# Nanobody swaps against a PemK/MazF family toxin

The target is a type II toxin-antitoxin system PemK/MazF family toxin from Alphaproteobacteria.

Target sequence: MTFEPFDVVVLPFPYSDRLAEKRRPALVVSAAGMGASLERLWVAMITTDRDRRLFGDASIGDPDAAGLPAASIIRASKIATIELTHVVRRAGRLATADQDAARLALKACAGF

Starting nanobody, numbered sequentially rather than by an antibody scheme: EVQLVESGGGLVQAGGSLRLSCVASGIDLSLVIIAWYRQPPGNERDWVATIFAGHTASADSVKGRFTVSRDNAKNTLYLQMNSLEPEDTATYYCWDNWNKIWGQGTLVTVSS

This is the structural model for those sequences.
Amino acid sequence: MTFEPFDVVVLPFPYSDRLAEKRRPALVVSAAGMGASLERLWVAMITTDRDRRLFGDASIGDPDAAGLPAASIIRASKIATIELTHVVRRAGRLATADQDAARLALKACAGF
Amino acid sequence: EVQLVESGGGLVQAGGSLRLSCVASGIDLSLVIIAWYRQPPGNERDWVATIFAGHTASADSVKGRFTVSRDNAKNTLYLQMNSLEPEDTATYYCWDNWNKIWGQGTLVTVSS
């Protein structure tokens, strides 16, 4: 199974709440060749938590395209490396406007 | 309370230039992902350009002709539109991604 940047996937996201088995949506931010070659993905956290805005947070304008049941944000400051075999499923893909917002948030957080 | 107010629209001949402004209150534009959208008559809103933390992106249809920028001292977002074409005729809106707030829009009409 090949994943592209801006696919939304469900997986056990590390460091979010110390529940290693808890499955959450996440945004694929790595190139497809990385998954195919190294069997790993870089993913950004997707959360519904809006209690405090963090640098690089981007609201998802079209959650339906992303396969998300609720209003959600991309937390571009929270990146993890995930083994490809830990991906449960593809939930959807960001709509074009959301991809553009994510791109700028990721650039700002990465420092490029 | 967050408000966005666009201005600078008008009637211009093809090949001409306009500069749109979006003055924000109730938020600091330097801290948010903010964008220009446009709605051509009888059509849906289309993404035009986005700025965050010094990074910008534009739709292919306006690349090289439109430039998004921000004046943090005036809390104002700008859209410089050059080489205008009749297809650029639309109501132009600024959009705050985090608060999901639209301005009321400013009409740009490009005559051939």
């Amino acid at each position: 199974m090949t994943f592209e940047p801006f696919d939304v996937v469900v997986l056990p996201f590390p460091y979010s709440d110390r529940l290693a088995e808890k499955r959450r949506p996440a945004l694929v931010v790595s190139a497809a060749g990385m998954g195919a070659s190294l069997e790993r993905l870089w993913v950004a956290m997707i959360t519904t938590d809006r209690d405090r805005r963090l640098f690089g947070d981007a609201s998802i304008g079209d959650p339906d395209a992303a396969g998300l049941p609720a209003a959600s944000i991309i937390r571009a400051s929270k990146i993890a490396t995930i083994e490809l075999t830990h991906v449960v499923r593809r939930a959807g893909r960001l709509a074009t406007a959301d991809q553009d917002a994510a791109r700028l948030a990721l650039k700002a957080c990465a420092g490029f | 309370e967050v408000q966005l107010v666009e201005s600078g629209g008008g009637l211009v001949q093809a090949g001409g230039s306009l500069r749109l402004s979006c003055v924000a209150s109730g938020i600091d534009l330097s801290l948010v992902i903010i964008a220009w959208y446009r709605q051509p008559p009888g059509n849906e809103r289309d993404w035009v350009a986005t700025i965050f933390a010094g990074h910008t992106a534009s739709a292919d249809s306006v690349k090289g002709r439109f430039t998004v920028s921000r004046d943090n001292a005036k809390n104002t977002l700008y859209l410089q539109m050059n080489s205008l074409e009749p297809e650029d005729t639309a109501t132009y809106y600024c959009w705050d991604n985090w608060n999901k707030i639209w301005g009321q829009g400013t009409l740009v009409t490009v005559s051939s």

Every structure and every effect on binding described here is a computed prediction, not a measurement.

## A53V/H55F/S58Y

Carrying A53V/H55F/S58Y in CDR2, the modelled complex appears far less stable than the starting design, which remains our reference. Binder His55 originally lies against Lys107 and Ala108 on a target helix, binder Ala53 grazes target Phe55 and Ala108, and binder Ser58 has no steady partner. The variant cannot be placed reliably on the target, so there are no new contacts to read. All three side chains grow, making crowding plausible, but no single swap can be blamed.

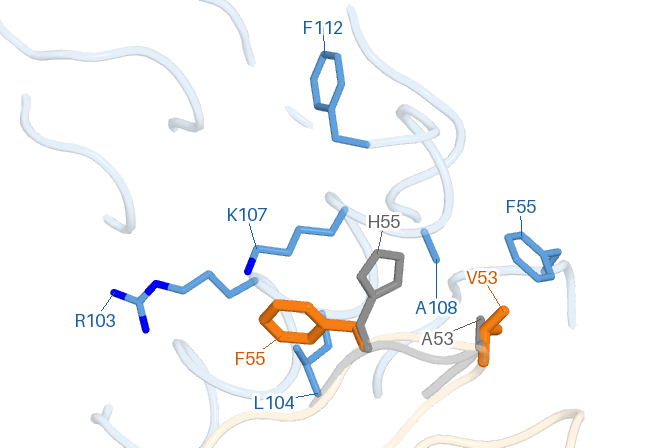
H55F and A53V laid onto the earlier pose, with old side chains gray, new ones orange, and target Phe55, Arg103, Leu104, Lys107, Ala108 and Phe112 blue. The close-ups each come from a single predicted structure, whose polar contacts are dashed; the text counts only contacts that most of the models share.

## G54R/T56W/K100R

G54R/T56W/K100R gives what is predicted to be a better binder, and this design becomes the reference. In CDR2, Gly54 has no steady contact, whereas the long Arg54 reaches the backbone of target Phe112 with a hydrogen bond. Binder Trp56 only brushes target Leu104, as threonine does. In CDR3, Lys100 skims target Ser59, Ile60 and Ala71, while its replacement sits near target Arg50, a pairing of like charges that would normally repel. The new hydrogen bond is a tempting explanation, but this design cannot separate the swaps.

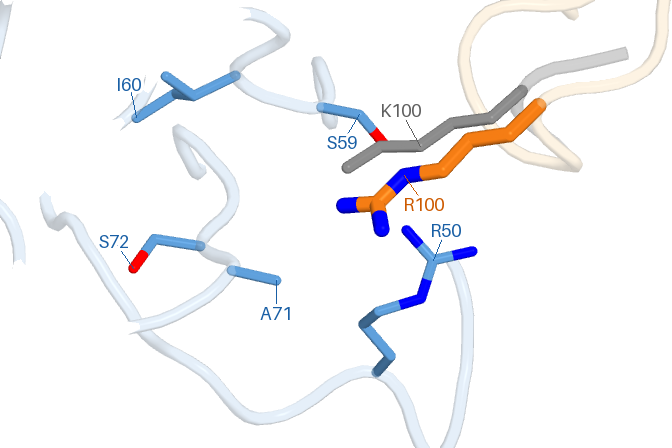
K100R with target Arg50, Ser59, Ile60, Ala71 and Ser72.

## L31F/F52W/R54F

The binder bearing L31F/F52W/R54F is predicted to engage the target less tightly than the reference, which stays. Phe52 in CDR2 nestles between target loop residues Phe55 and Gly56 and target helix residues Leu104, Ala105 and Ala108. Tryptophan keeps only Ala108. Binder Phe54 loses arginine's hydrogen bond, and position 31 in CDR1 trades a glancing contact with target Arg53 for one with target Phe55.

The pose also shifts. Binder Ile33 moves from target Ala58 to Gly56, Leu104 and Ala105, while binder Trp47 and Thr50 leave target Asp100 and Leu104. Tryptophan may be too large for this niche, although the other swaps could contribute.

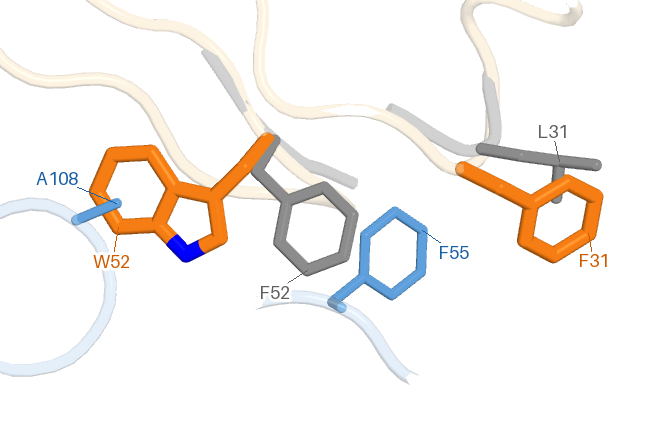
F52W and L31F with target Phe55 and Ala108, the old binder laid onto the new pose.

## A57S

With A57S, the predicted complex appears more stable than the reference, and the swap is kept. Ala57 in CDR2 makes only faint contact with target Leu104. Serine adds a hydroxyl that hydrogen-bonds to target Asp100, and the binder's framework Trp47 gains contact with target Thr96. A small hydrogen-bond donor suits an acidic neighbour, which probably helps here.

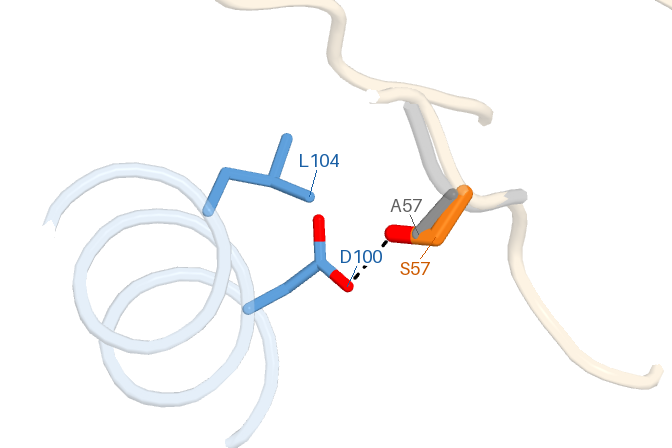
A57S with target Asp100 and Leu104.

## I34M

I34M in CDR1 is expected to make a better binder, and it too carries forward. Neither isoleucine nor methionine touches the target steadily, so direct contact does not explain the gain. Look instead at the neighbours: binder Val32 now rests against target Arg53, and binder Ile33 reaches target Ala101. Methionine may act indirectly by adjusting how the loop sits.

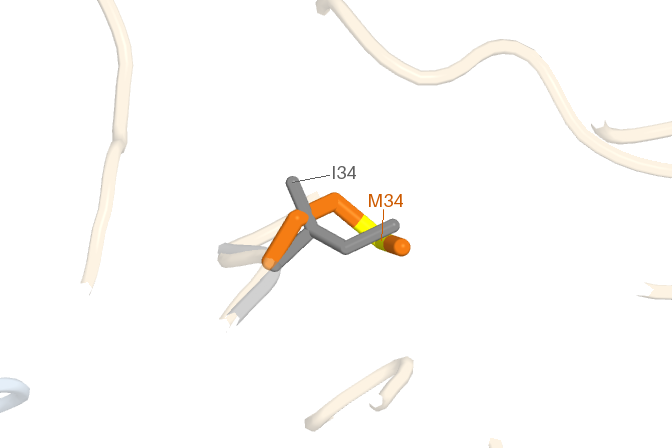
I34M, with no target residue close enough to be drawn.

## W56V/W98L

With W56V/W98L, the binder is predicted to hold the target far less tightly than the reference does, and both swaps are dropped. Trp98 in CDR3 spreads across target Arg50, Arg53, Asp57 and Ile73 and makes a backbone hydrogen bond to Arg50. Leucine retains only Arg53 and Asp57. Binder position 56 grazes target Leu104 either way.

The recent contacts of binder Val32 and Ile33 also vanish, and binder Ser57 leans on target Leu104 instead of bonding to Asp100. Losing the broad ring at 98 is the likelier cause, though it is not tested alone.

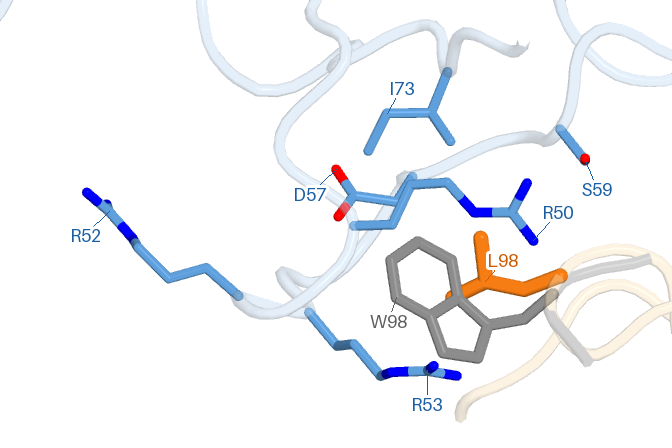
W98L with target Arg50, Arg52, Arg53, Asp57, Ser59 and Ile73.

## I51F/S57G

Carrying I51F/S57G in CDR2, the computed complex appears more stable and becomes the reference. Binder position 51 remains at the fringe of target Leu104. Glycine gives up serine's hydrogen bond and merely skims target Asp100, Arg103 and Leu104, while binder His55 loses target Ala108. These contacts do not explain the gain, but they show that a design can improve without the bond to target Asp100.

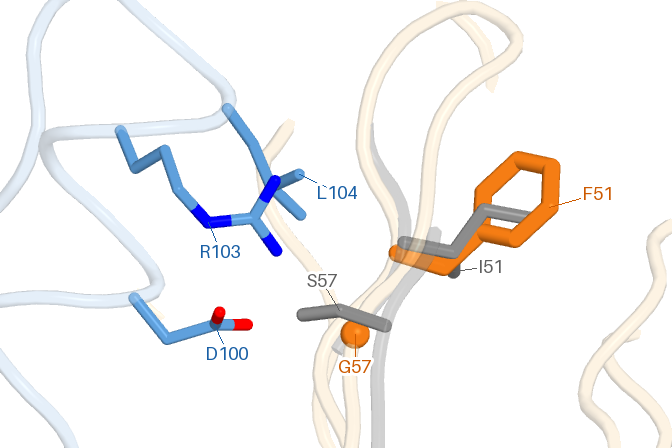
S57G and I51F with target Asp100, Arg103 and Leu104.

## L31N/F52L

L31N/F52L yields a predicted poorer binder, so the reference stands. Binder Asn31 does more than leucine, forming a backbone hydrogen bond to target Arg53 and resting on target Phe55. Binder Leu52 keeps the target helix contacts but lets go of Phe55 and Gly56 in the target loop, and binder Arg54 loses its bond to target Phe112. Leucine may be too short to bridge loop and helix, although the paired swap leaves this uncertain.

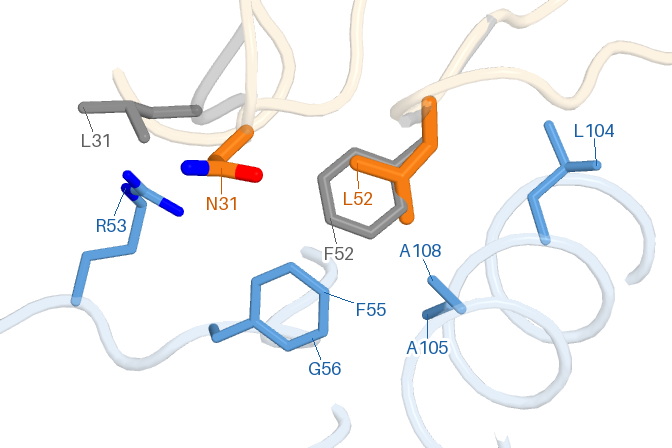
F52L and L31N with target Arg53, Phe55, Gly56, Leu104, Ala105 and Ala108.

## I33F/N99R/R100I

The binder bearing I33F/N99R/R100I is modelled as engaging less tightly than the reference and is set aside. Binder Phe33 adds target Gly56, Asp57 and Ala105 to isoleucine's contacts with Ala58 and Ala101. In CDR3, Asn99 only brushes target Arg50, whereas Arg99 brings a like charge close to target Arg53.

In the current reference, binder Arg100 hydrogen-bonds to the backbone of target Ile60, but isoleucine finds no steady partner. The new repulsion, the lost bond or crowding at 33 could each matter.

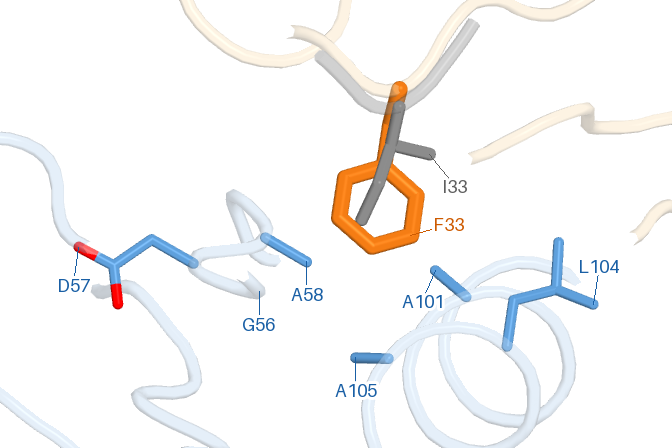
I33F with target Gly56, Asp57, Ala58, Ala101, Leu104 and Ala105.

## G57H

With G57H, the modelled complex appears far less stable than the reference, so glycine stays. Where glycine only skims the target helix, histidine presses against target Asp100 and hydrogen-bonds to it. Binder Arg54 meanwhile loses its bond to target Phe112. Alanine, serine and glycine are all accommodated at binder position 57, so size is a reasonable suspect: a ring may strain the fit of CDR2 more than a hydrogen bond can repay.

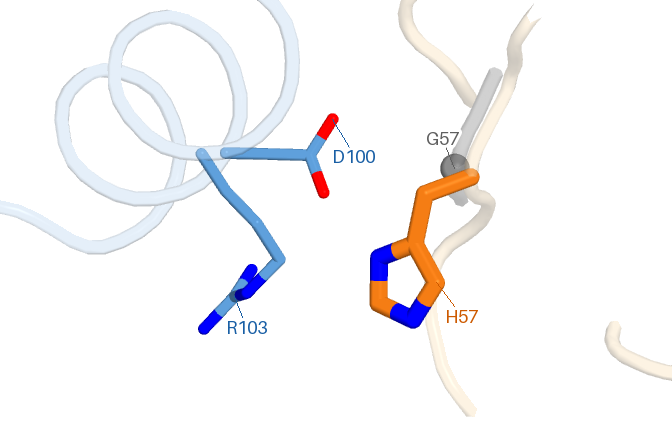
G57H with target Asp100 and Arg103.

## R54I/R100W

R54I/R100W is expected to give a poorer binder than the reference and is not kept. Binder Ile54 has no side-chain donor for the backbone of target Phe112. Binder Trp100 removes the like-charge pairing with target Arg50 and lies along target Ser59, Ile60 and Gly61, but forfeits the hydrogen bond to Ile60. Binder His55 regains target Ala108. The added surface contact apparently does not make up for losing both arginines.

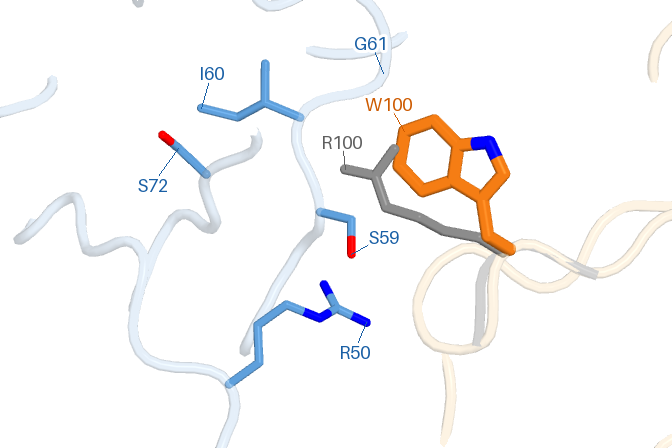
R100W with target Arg50, Ser59, Ile60, Gly61 and Ser72.

## F52Y

The binder bearing F52Y is predicted to engage about as tightly as the reference, which is retained. Tyrosine keeps target Gly56, Leu104, Ala105 and Ala108, loses target Phe55, and adds a hydrogen bond to the Gly56 backbone. Binder Trp98 also picks up target Arg52. A ring of similar size still spans loop and helix, which may explain the even trade.

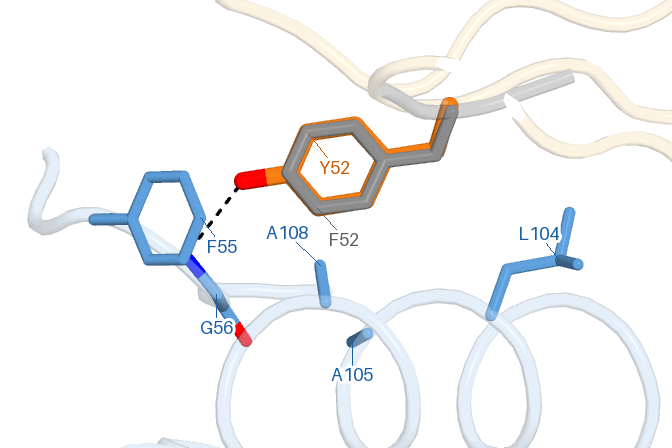
F52Y with target Phe55, Gly56, Leu104, Ala105 and Ala108.

## F52I/N97R/W98D

Carrying F52I/N97R/W98D, the predicted complex appears far less stable, leaving the reference unchanged. No trustworthy pose emerges, so we can only consider what is removed. The binder loses the rings of Phe52 and Trp98, along with Asn97 in CDR3, which fits against target Ala58 and Ser59. That asparagine bonds to Ser59 through its own backbone and also bonds to the serine's backbone. Changing these anchors together probably dismantles the interface, though their individual costs are unknown.

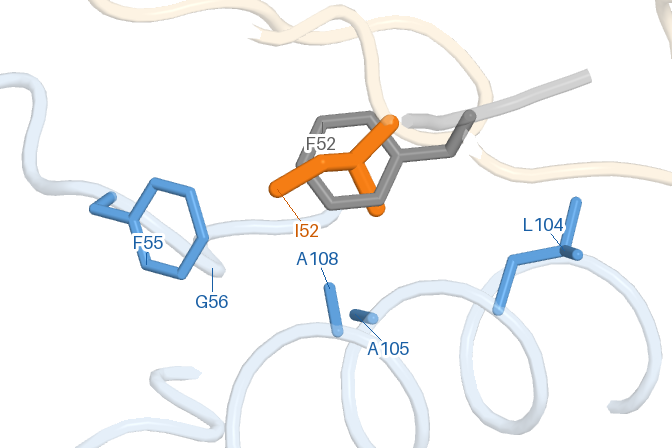
F52I with target Phe55, Gly56, Leu104, Ala105 and Ala108.

## V32T/R100Y

V32T/R100Y makes a poorer binder in the prediction, and neither swap carries forward. Binder Thr32 replaces valine's nonpolar contact with target Arg53 by a hydrogen bond. Binder Tyr100 preserves the bond to the target Ile60 backbone and leans on target Ser59, while binder Asn97 loses target Ala58. A disturbed CDR3 is possible, but the contacts offer no clear explanation.

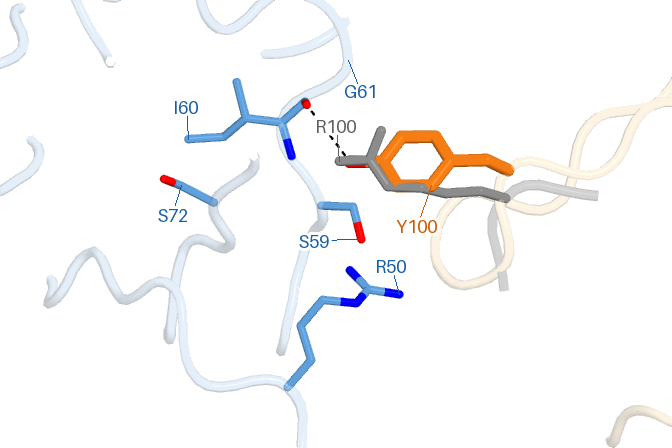
R100Y with target Arg50, Ser59, Ile60, Gly61 and Ser72.

## L31E

With L31E, the binder is expected to engage about as tightly as the reference, which keeps its leucine. Glutamate turns a glancing contact with target Arg53 into a salt bridge and a backbone hydrogen bond, and binder Trp98 gains target Arg52. The charges match, but the cost of taking them out of water may cancel the benefit.

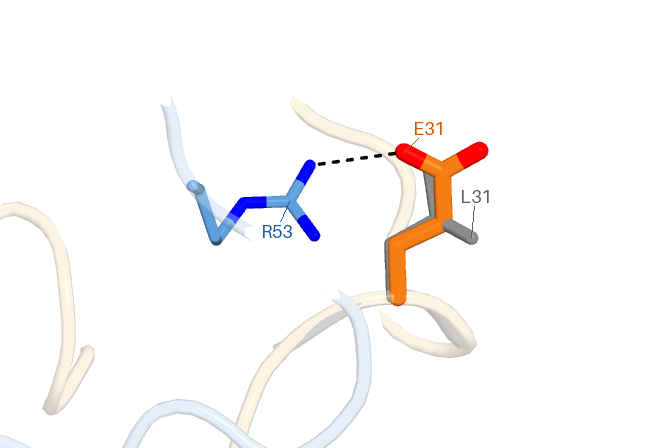
L31E with target Arg53.

## R54Q

Carrying R54Q, the computed complex appears about as stable as the reference, so arginine remains. Glutamine loses the hydrogen bond to the target Phe112 backbone and makes no steady contact. This isolated swap suggests that the bond is dispensable, and that its gain or loss is a weak explanation for earlier outcomes.

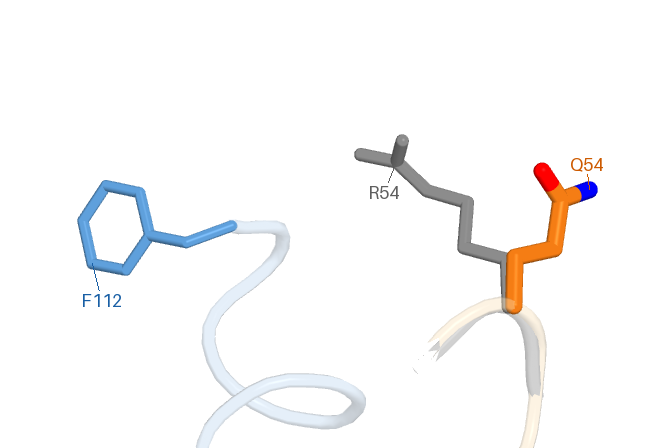
R54Q with target Phe112.

## The final design: I34M/I51F/G54R/T56W/A57G/K100R

The best design is the reference established by I51F/S57G. It is predicted to bind far better than the starting nanobody, and its interface is modelled with confidence.

Final sequence: EVQLVESGGGLVQAGGSLRLSCVASGIDLSLVIMAWYRQPPGNERDWVATFFARHWGSADSVKGRFTVSRDNAKNTLYLQMNSLEPEDTATYYCWDNWNRIWGQGTLVTVSS

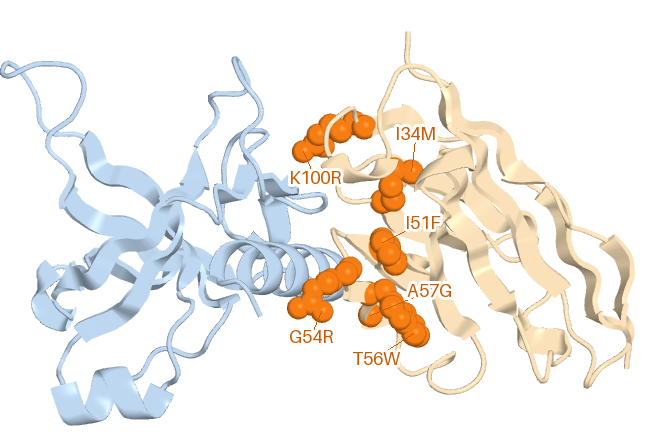
The whole final complex, with the target pale blue, the binder pale orange and side chains that differ from the start as orange spheres.

## What this target wants from a binder

The predictions favor aromatic anchors at binder positions 52 and 98. Phenylalanine or tyrosine at 52 bridges the target's Gly56 loop and Leu104 helix, while tryptophan at 98 covers the patch around target Arg50 and Arg53. Binder Asn97 adds hydrogen bonds to the target strand at Ser59, and binder Val32, Ile33, Trp47, Thr50 and His55 fill out the interface.

Around this core, they favor a small residue at binder position 57 and methionine at 34. Binder Phe51, Trp56 and Arg100 belong to improved designs but are never tested alone. Every design that replaces Arg100 fares worse, despite the nearby like charge. Binder positions 31 and 54 tolerate glutamate and glutamine, respectively.

The predictions argue against histidine at 57 and, less certainly because the swaps come in groups, against shrinking Trp98 or putting tryptophan or an aliphatic side chain at 52. Overall, they favor preserving the fit of the anchors over adding hydrogen bonds or salt bridges at the edge.